Nanobody substitutions against an aldehyde-activating protein

The surface this nanobody covered, on an aldehyde-activating protein from Pseudomonadota, consisted of loops, strands, a short helical stretch and the C-terminal tail. All structures, and every verdict on whether binding rose, fell or held, came from computation rather than measurement.

Target: MNVTGGCLCKAVRFEIAAAPITARTCWCRLCQYVGAGSATVNVVFPKSAAKVTGSSAVYRCIADSGAHMNRSFCATCGTHLFSEAEERPHLLIVRAGTLDDPEIGKPEMTIWTKTAPSWACFDPALPQHEGPAPPAK

Starting nanobody: EVQLQASGGGLVQPGGSLRLSCAASGINISRGIMSWYRQAPGKQREVVATIYNTGFIAYQDSVEGRFTISRDMAKNTVYLQMNSLKPEDTAVYFCNADDPKDDFGLYWGQGTQVTVSS

Folding the sequences together gives this model.
């Protein structure tokens, strides 16, 4: 499977030679800053399957989970593209909105619903979690 | 509790082979992303090989063709077959497990020393 995408102005492009591992809609406050009043849909891929062309800017921060996150975005057009936890260098998280085919990013669950605003709408067919995703049984 | 027990390290001559084992308990390796990392003296820990829960396998460029990661689901064990060993492969090797659907599902084993010298 070959997944493609990039930023709005196309200065940063990517190809990923793997299917997504998982995808989630996240309503944590940090994701709301990225989502411009909404959640983000975060699609997880094997890092080694990804080839990125062009240079992105990086914002380093600590996620609510305590992870050391590198959040990549296009300095030219502002599109937020990736995040990577330093603790999980084998994973690349891609914002579903950067996918050329956004259907690839269909989320499997909604997380951090506790911090969603009262007007947020959630897909009722998907599992919902007030905080981070719990261990599978 | 999750435990990862790495073993199989040792002293070997250049060109030799070793097989590392990582026995897991408290986690089903078929759901996890299993990796081998290594850390040489004075260097940062680096990923060497990963087998994803989807079956996708990735290697660091410097070991591709020489190292093979595999898993035995019945024994809940991950292996790293290391062939054509070089002095630059000298490091402590660590097993890592990651449940990518669990935000707190990242686990480390204790290291096993591999030394490649004549």
């Amino acid at each position: 499977m070959n997944v493609t995408g990039g930023c709005l102005c196309k200065a940063v492009r990517f190809e990923i030679a793997a299917a997504p591992i998982t995808a989630r809609t996240c309503w944590c406050r940090l994701c709301q800053y990225v989502g411009a009043g909404s959640a983000t849909v975060n699609v997880v891929f094997p890092k080694s399957a990804a080839k990125v062309t062009g240079s992105s800017a990086v914002y380093r921060c600590i996620a609510d989970s305590g992870a050391h996150m590198n959040r990549s975005f296009c300095a030219t057009c502002g599109t937020h593209l990736f995040s990577e936890a330093e603790e999980r260098p084998h994973l690349l998280i891609v914002r579903a909105g950067t996918l050329d085919d956004p259907e690839i990013g269909k989320p499997e669950m909604t997380i951090w619903t506790k911090t969603a605003p009262s007007w947020a709408c959630f897909d009722p067919a998907l599992p919902q979690h007030e905080g981070p995703a719990p261990p599978a049984k | 509790e999750v435990q990862l027990q790495a073993s199989g390290g040792g002293l070997v001559q250049p060109g030799g082979s070793l097989r590392l084992s990582c026995a897991a308990s408290g986690i089903n390796i078929s759901r996890g992303i299993m990796s081998w990392y290594r850390q040489a003296p004075g260097k940062q820990r680096e990923v060497v090989a990963t087998i994803y829960n989807t079956g996708f396998i990735a290697y660091q460029d410097s070991v591709e063709g020489r190292f093979t990661i595999s898993r035995d689901m019945a024994k809940n064990t991950v292996y790293l077959q290391m062939n054509s060993l070089k002095p630059e492969d000298t490091a402590v090797y660590f097993c890592n497990a990651d449940d990518p659907k669990d935000d707190f599902g990242l686990y480390w084993g204790q290291g096993t020393q591999v030394t490649v010298s004549s």

Numbering is sequential along each chain, with no antibody scheme. Residues belong to the nanobody unless assigned to the target.

The first design was I33V+K101N. I33 in CDR1 rested on target H90, while K101 in CDR3 touched target T22 and formed a salt bridge with target E108. The modelled interface improved, making this the current lead. V33 kept its contact, and N101 traded the salt bridge for hydrogen bonds to target T22 and R24 and contact with target M109. A neutral polar side chain may suit that spot, though neither substitution was tested alone.

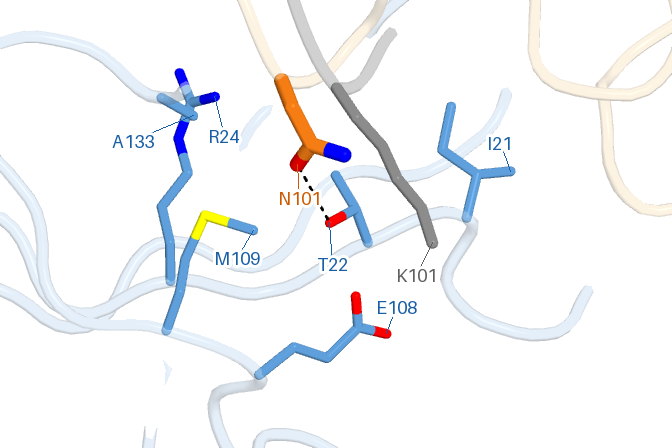
K101N beside target T22, R24, E108 and M109, with the old side chain gray, the new one orange and target residues blue. In every panel, a dashed line is a polar contact in that particular model; the discussion ignores those that don't recur across predictions.

Next came F56I+N96G+N101R. F56 in CDR2 lay against target A18, P46 and A49, N96 grazed target H90, and N101 made the bonds just described. The predicted loss was large. I56 reached only target A18, G96 had no lasting contact, and R101 touched target T22 without those hydrogen bonds. Both lost packing and lost bonds could have contributed.

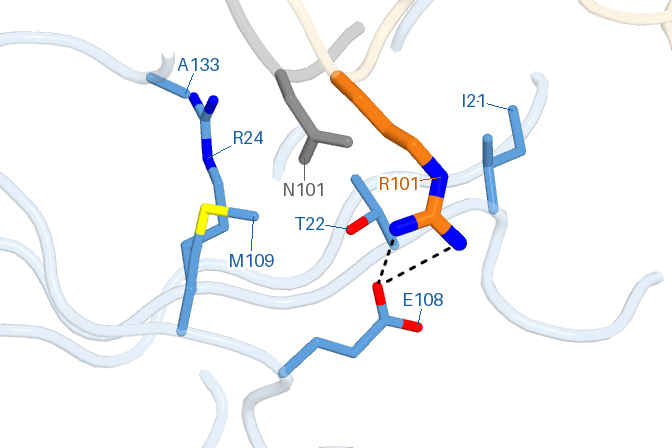
N101R with target T22, R24, E108 and M109.

In N28D+P100F+D103P, the original N28 touched target K137, P100 sat on target I21 and T22, and D103 formed a salt bridge with target R24. A predicted gain made this the current lead. D28 only brushed the tail, F100 covered target I21 and T22, and P103 met target P132. N101 now hydrogen-bonded to target R24, losing its bond to target T22. Added nonpolar packing may have outweighed the missing salt bridge.

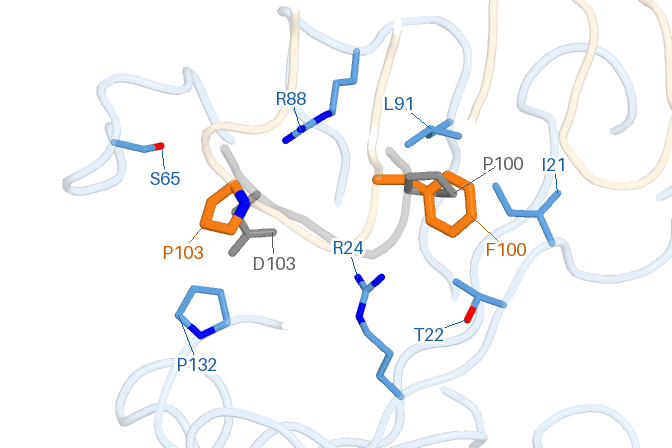
P100F and D103P near target I21, T22, R24 and P132.

Y52K+F104V changed two aromatics. Y52 in CDR2 nestled against target I21, P46 and H90 and hydrogen-bonded to the backbone of the last, while F104 touched target S65. The modelled interface deteriorated sharply, leaving no reliable binding arrangement. Lysine probably replaced a ring poorly on that largely nonpolar patch, but F104V may share the blame.

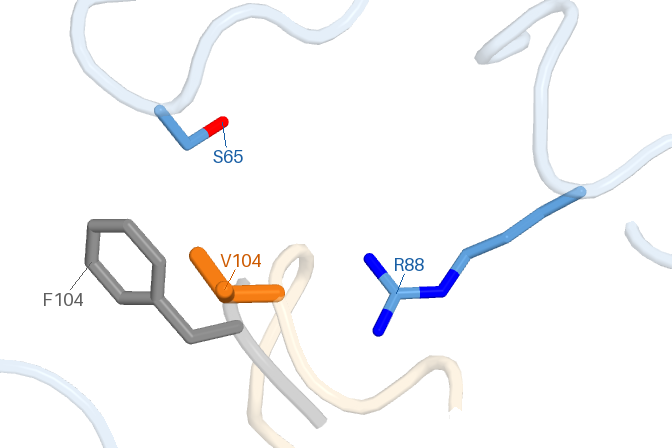
F104V, overlaid on the earlier design's pose, near target S65 and R88.

P103D+L106G altered P103, which met target P132, and L106, which leaned on target E87 and R88. A large predicted loss followed. The nanobody shifted, D103 paired with target R71, G106 made no steady contact, and V33 and Y52 stopped packing against target H90. Since earlier leads had carried D103, removing the leucine seemed the likelier cause.

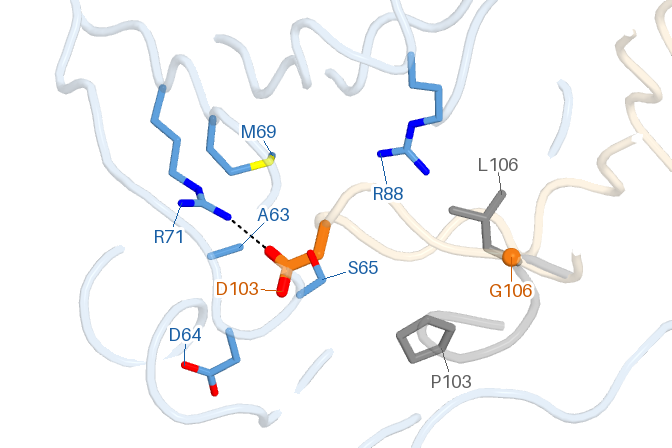
P103D and L106G near target A63, R71 and R88, with the old binder overlaid on the new pose.

F56I+F100Y revisited the rings covering target A18, P46 and A49, and target I21 and T22, respectively. Here the modelled interface deteriorated. Y100 retained its neighbors, but I56 again missed target P46 and A49, suggesting that isoleucine was too short to span the patch. N53 also lost a hydrogen bond to the backbone of target I21.

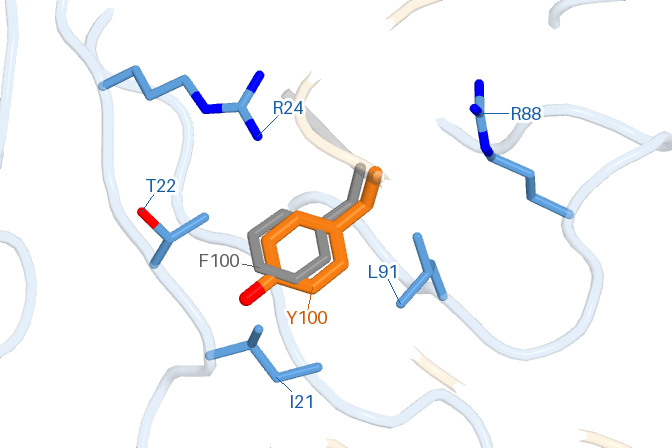
F100Y among target I21, T22, R24 and L91.

N53K+F100I replaced N53, with that backbone bond, and F100, on target I21 and T22. Predicted binding was essentially unchanged, and the current lead stayed. K53 preserved the bond, while I100 touched target L91 and hydrogen-bonded through its backbone to target R24. Position 100 apparently could manage without a ring, at least alongside K53.

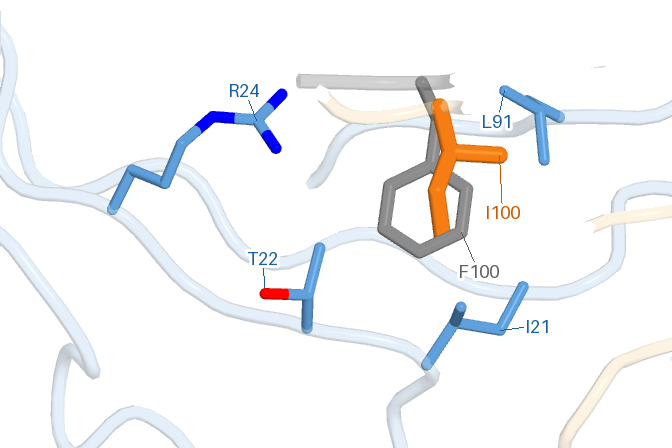
F100I with target I21, T22, R24 and L91.

V33H+F100I paired the same substitution of F100 with one at V33, which rested on target H90. The result was a large predicted loss, with no dependable placement of the nanobody. Because F100I had just been tolerated, the bulkier, more polar H33 was the main suspect, perhaps through crowding.

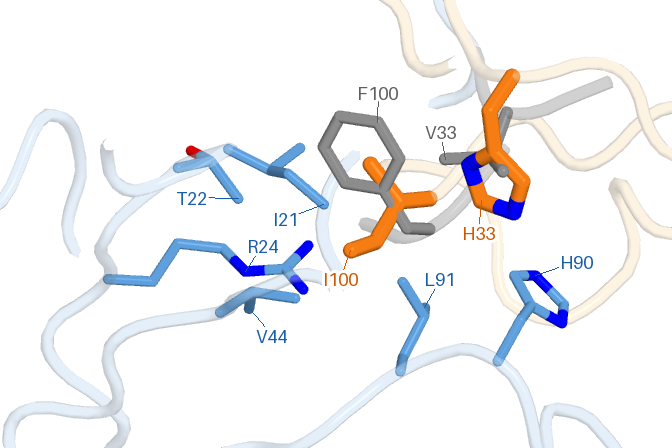
V33H and F100I around target I21, T22, H90 and L91.

D28F+D102Y+G105R involved D28, which skimmed target A136 and K137, D102, whose backbone hydrogen-bonded to target R88, and G105, which grazed that arginine. The modelled interface deteriorated badly. F28 met target K137, Y102 lay against target C28 and W112 without the backbone bond, and R105 hardly engaged. Removing acids and adding an arginine may have been unfavorable near target R88.

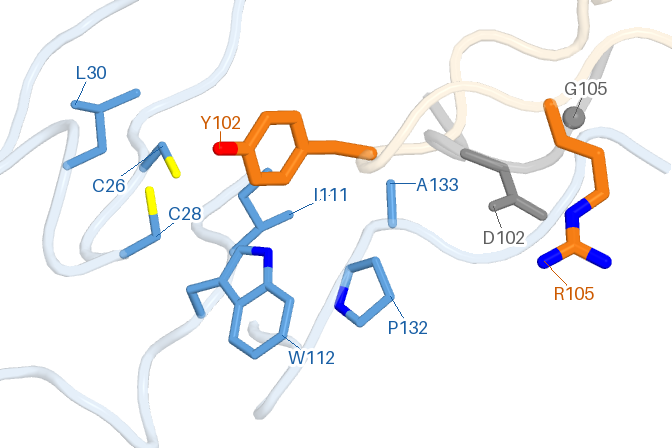
D102Y and G105R near target C28, W112 and P132.

With I27V+Y52H, the starting points were I27, in marginal contact with target A136, and Y52, against target I21, P46 and H90. This brought a large predicted loss. V27 had no lasting contact, and H52 kept target I21 and P46 but lost both packing and hydrogen bonding with target H90. Histidine plausibly lacked the reach of tyrosine and its hydroxyl.

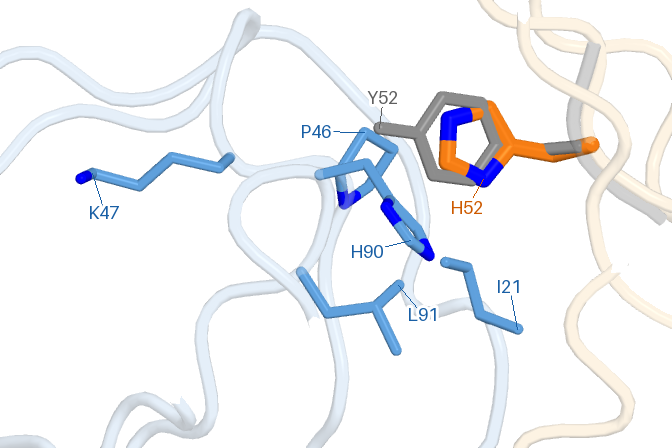
Y52H beside target I21, P46 and H90.

G26E+S35K+F56W changed G26, which brushed target A136, S35, which had no steady partner, and F56, on target A18, P46 and A49. Predicted binding fell steeply, and no trustworthy complex emerged. Tryptophan may have been too large, but either new charge could also have been responsible.

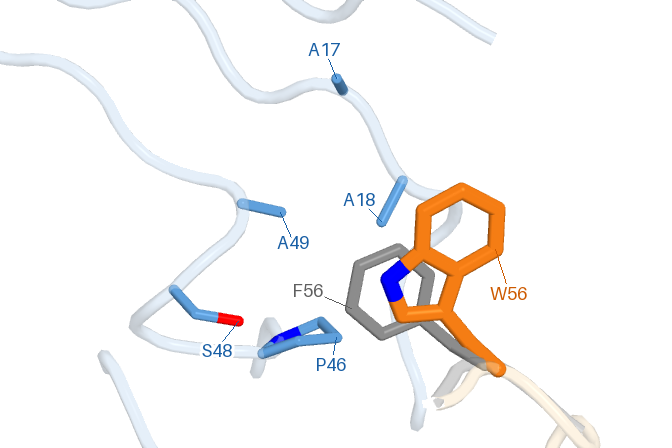
F56W, overlaid on the earlier design's pose, near target A18, P46 and A49.

In A58S+N101R, the old A58 in CDR2 just reached target S48, while N101 hydrogen-bonded to target R24 and touched target A133. The modelled interface held about level, so the current lead remained. S58 formed a hydrogen bond with target S48, whereas R101 made only glancing contacts. One bond may have offset the loss of another.

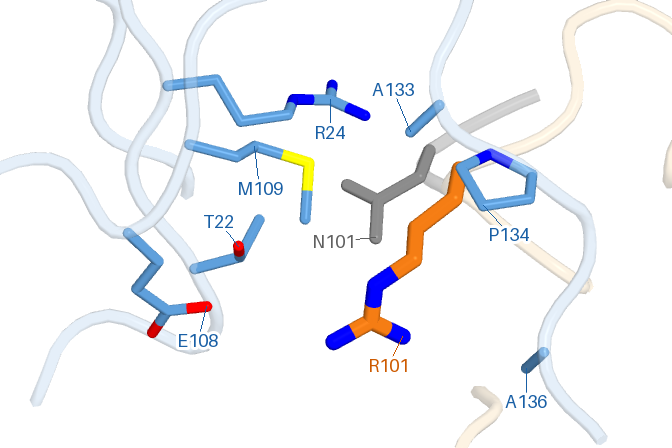
N101R among target T22, R24, E108 and A133.

N53S+D98H+N101T replaced the asparagines bonded to target I21 and R24, along with D98 in CDR3, which formed a salt bridge with target R88 and a hydrogen bond with target H90. The predicted loss was severe, and the nanobody could not be placed with confidence. Positions 53 and 101 had tolerated other substitutions, pointing tentatively to the missing carboxylate.

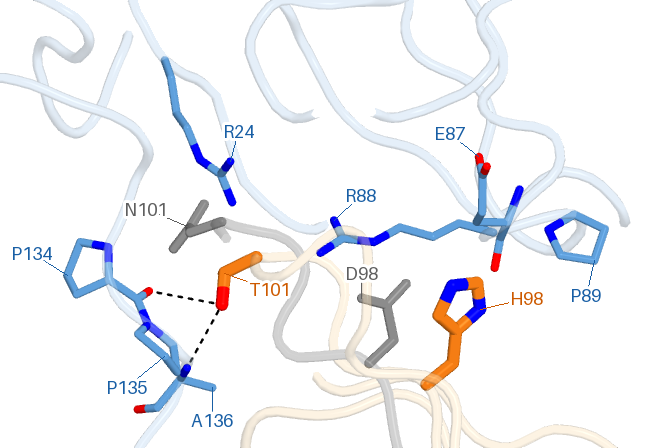
D98H and N101T near target R24, E87 and R88.

F56V+D98Y removed the ring on target A18, P46 and A49 and the acid holding target R88 and H90. The modelled interface deteriorated drastically, with no credible arrangement found. Tyrosine cannot form the salt bridge and valine offers less surface, so either could explain it.

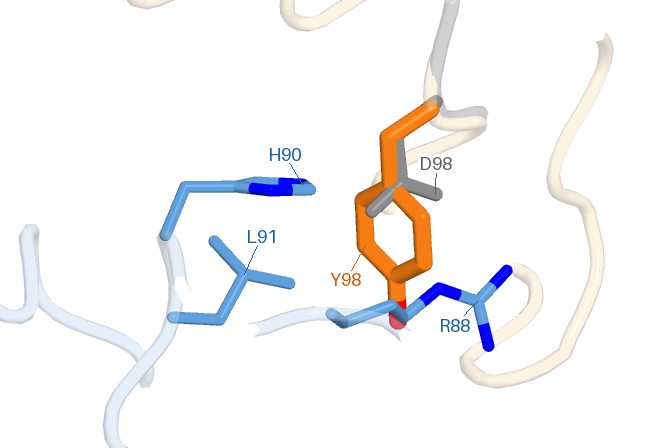
D98Y, overlaid on the earlier design's pose, beside target R88, H90 and L91.

G32S+A58S changed G32 in CDR1, which had no steady target contact, and A58, at the edge of target S48. It gave a predicted gain and became the current lead. S58 again hydrogen-bonded to target S48, this time with N101 retained, which may account for the gain. S32 had no steady partner either, so the contacts did not explain any contribution from it.

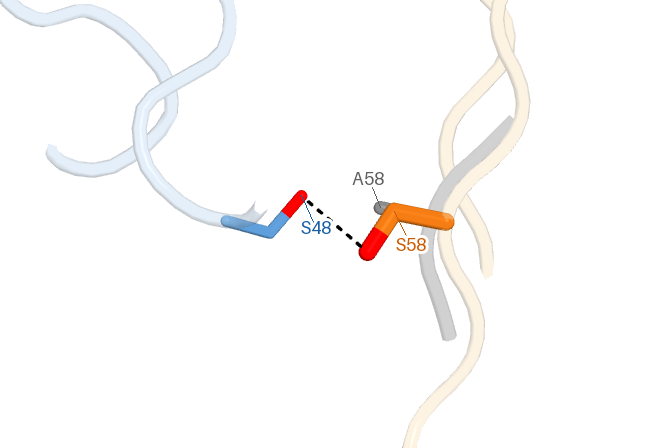
A58S next to target S48.

That design was the best overall, carrying N28D+G32S+I33V+A58S+P100F+K101N+D103P, with a confidently modelled interface and a large predicted gain over the start.

Final nanobody: EVQLQASGGGLVQPGGSLRLSCAASGIDISRSVMSWYRQAPGKQREVVATIYNTGFISYQDSVEGRFTISRDMAKNTVYLQMNSLKPEDTAVYFCNADDFNDPFGLYWGQGTQVTVSS

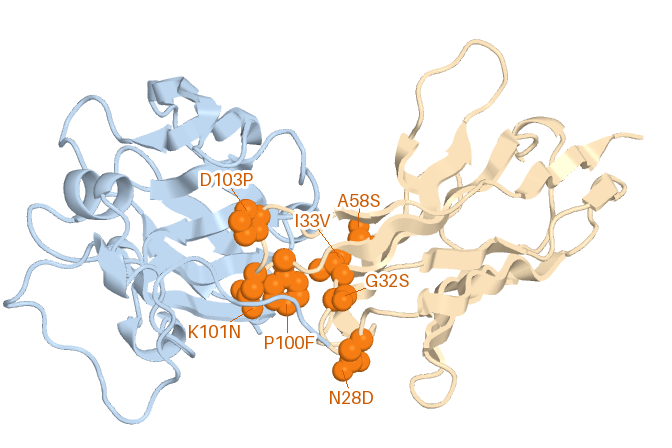
The final complex, with the target pale blue, the nanobody pale orange and side chains that differ from the start as orange spheres.

The predictions favored a binder built around target R88 and H90, with aspartate at 98 bonding to both, tyrosine at 52 reaching target H90, a compact nonpolar residue at 33 and leucine at 106. They favored phenylalanine at 56 across target A18, P46 and A49, a hydrophobic residue at 100, and proline at 103 against target P132. Around these, hydrogen-bonding side chains suited positions 53, 58 and 101, facing the backbone of target I21, target S48 and target R24, respectively. Substitutions always came in combination, so each assignment remains an inference. The changes to avoid, on these predictions, were replacing Y52, F56 or D98, putting histidine at 33, stripping the side chain from 106, and combining bulky residues at 102 and 105.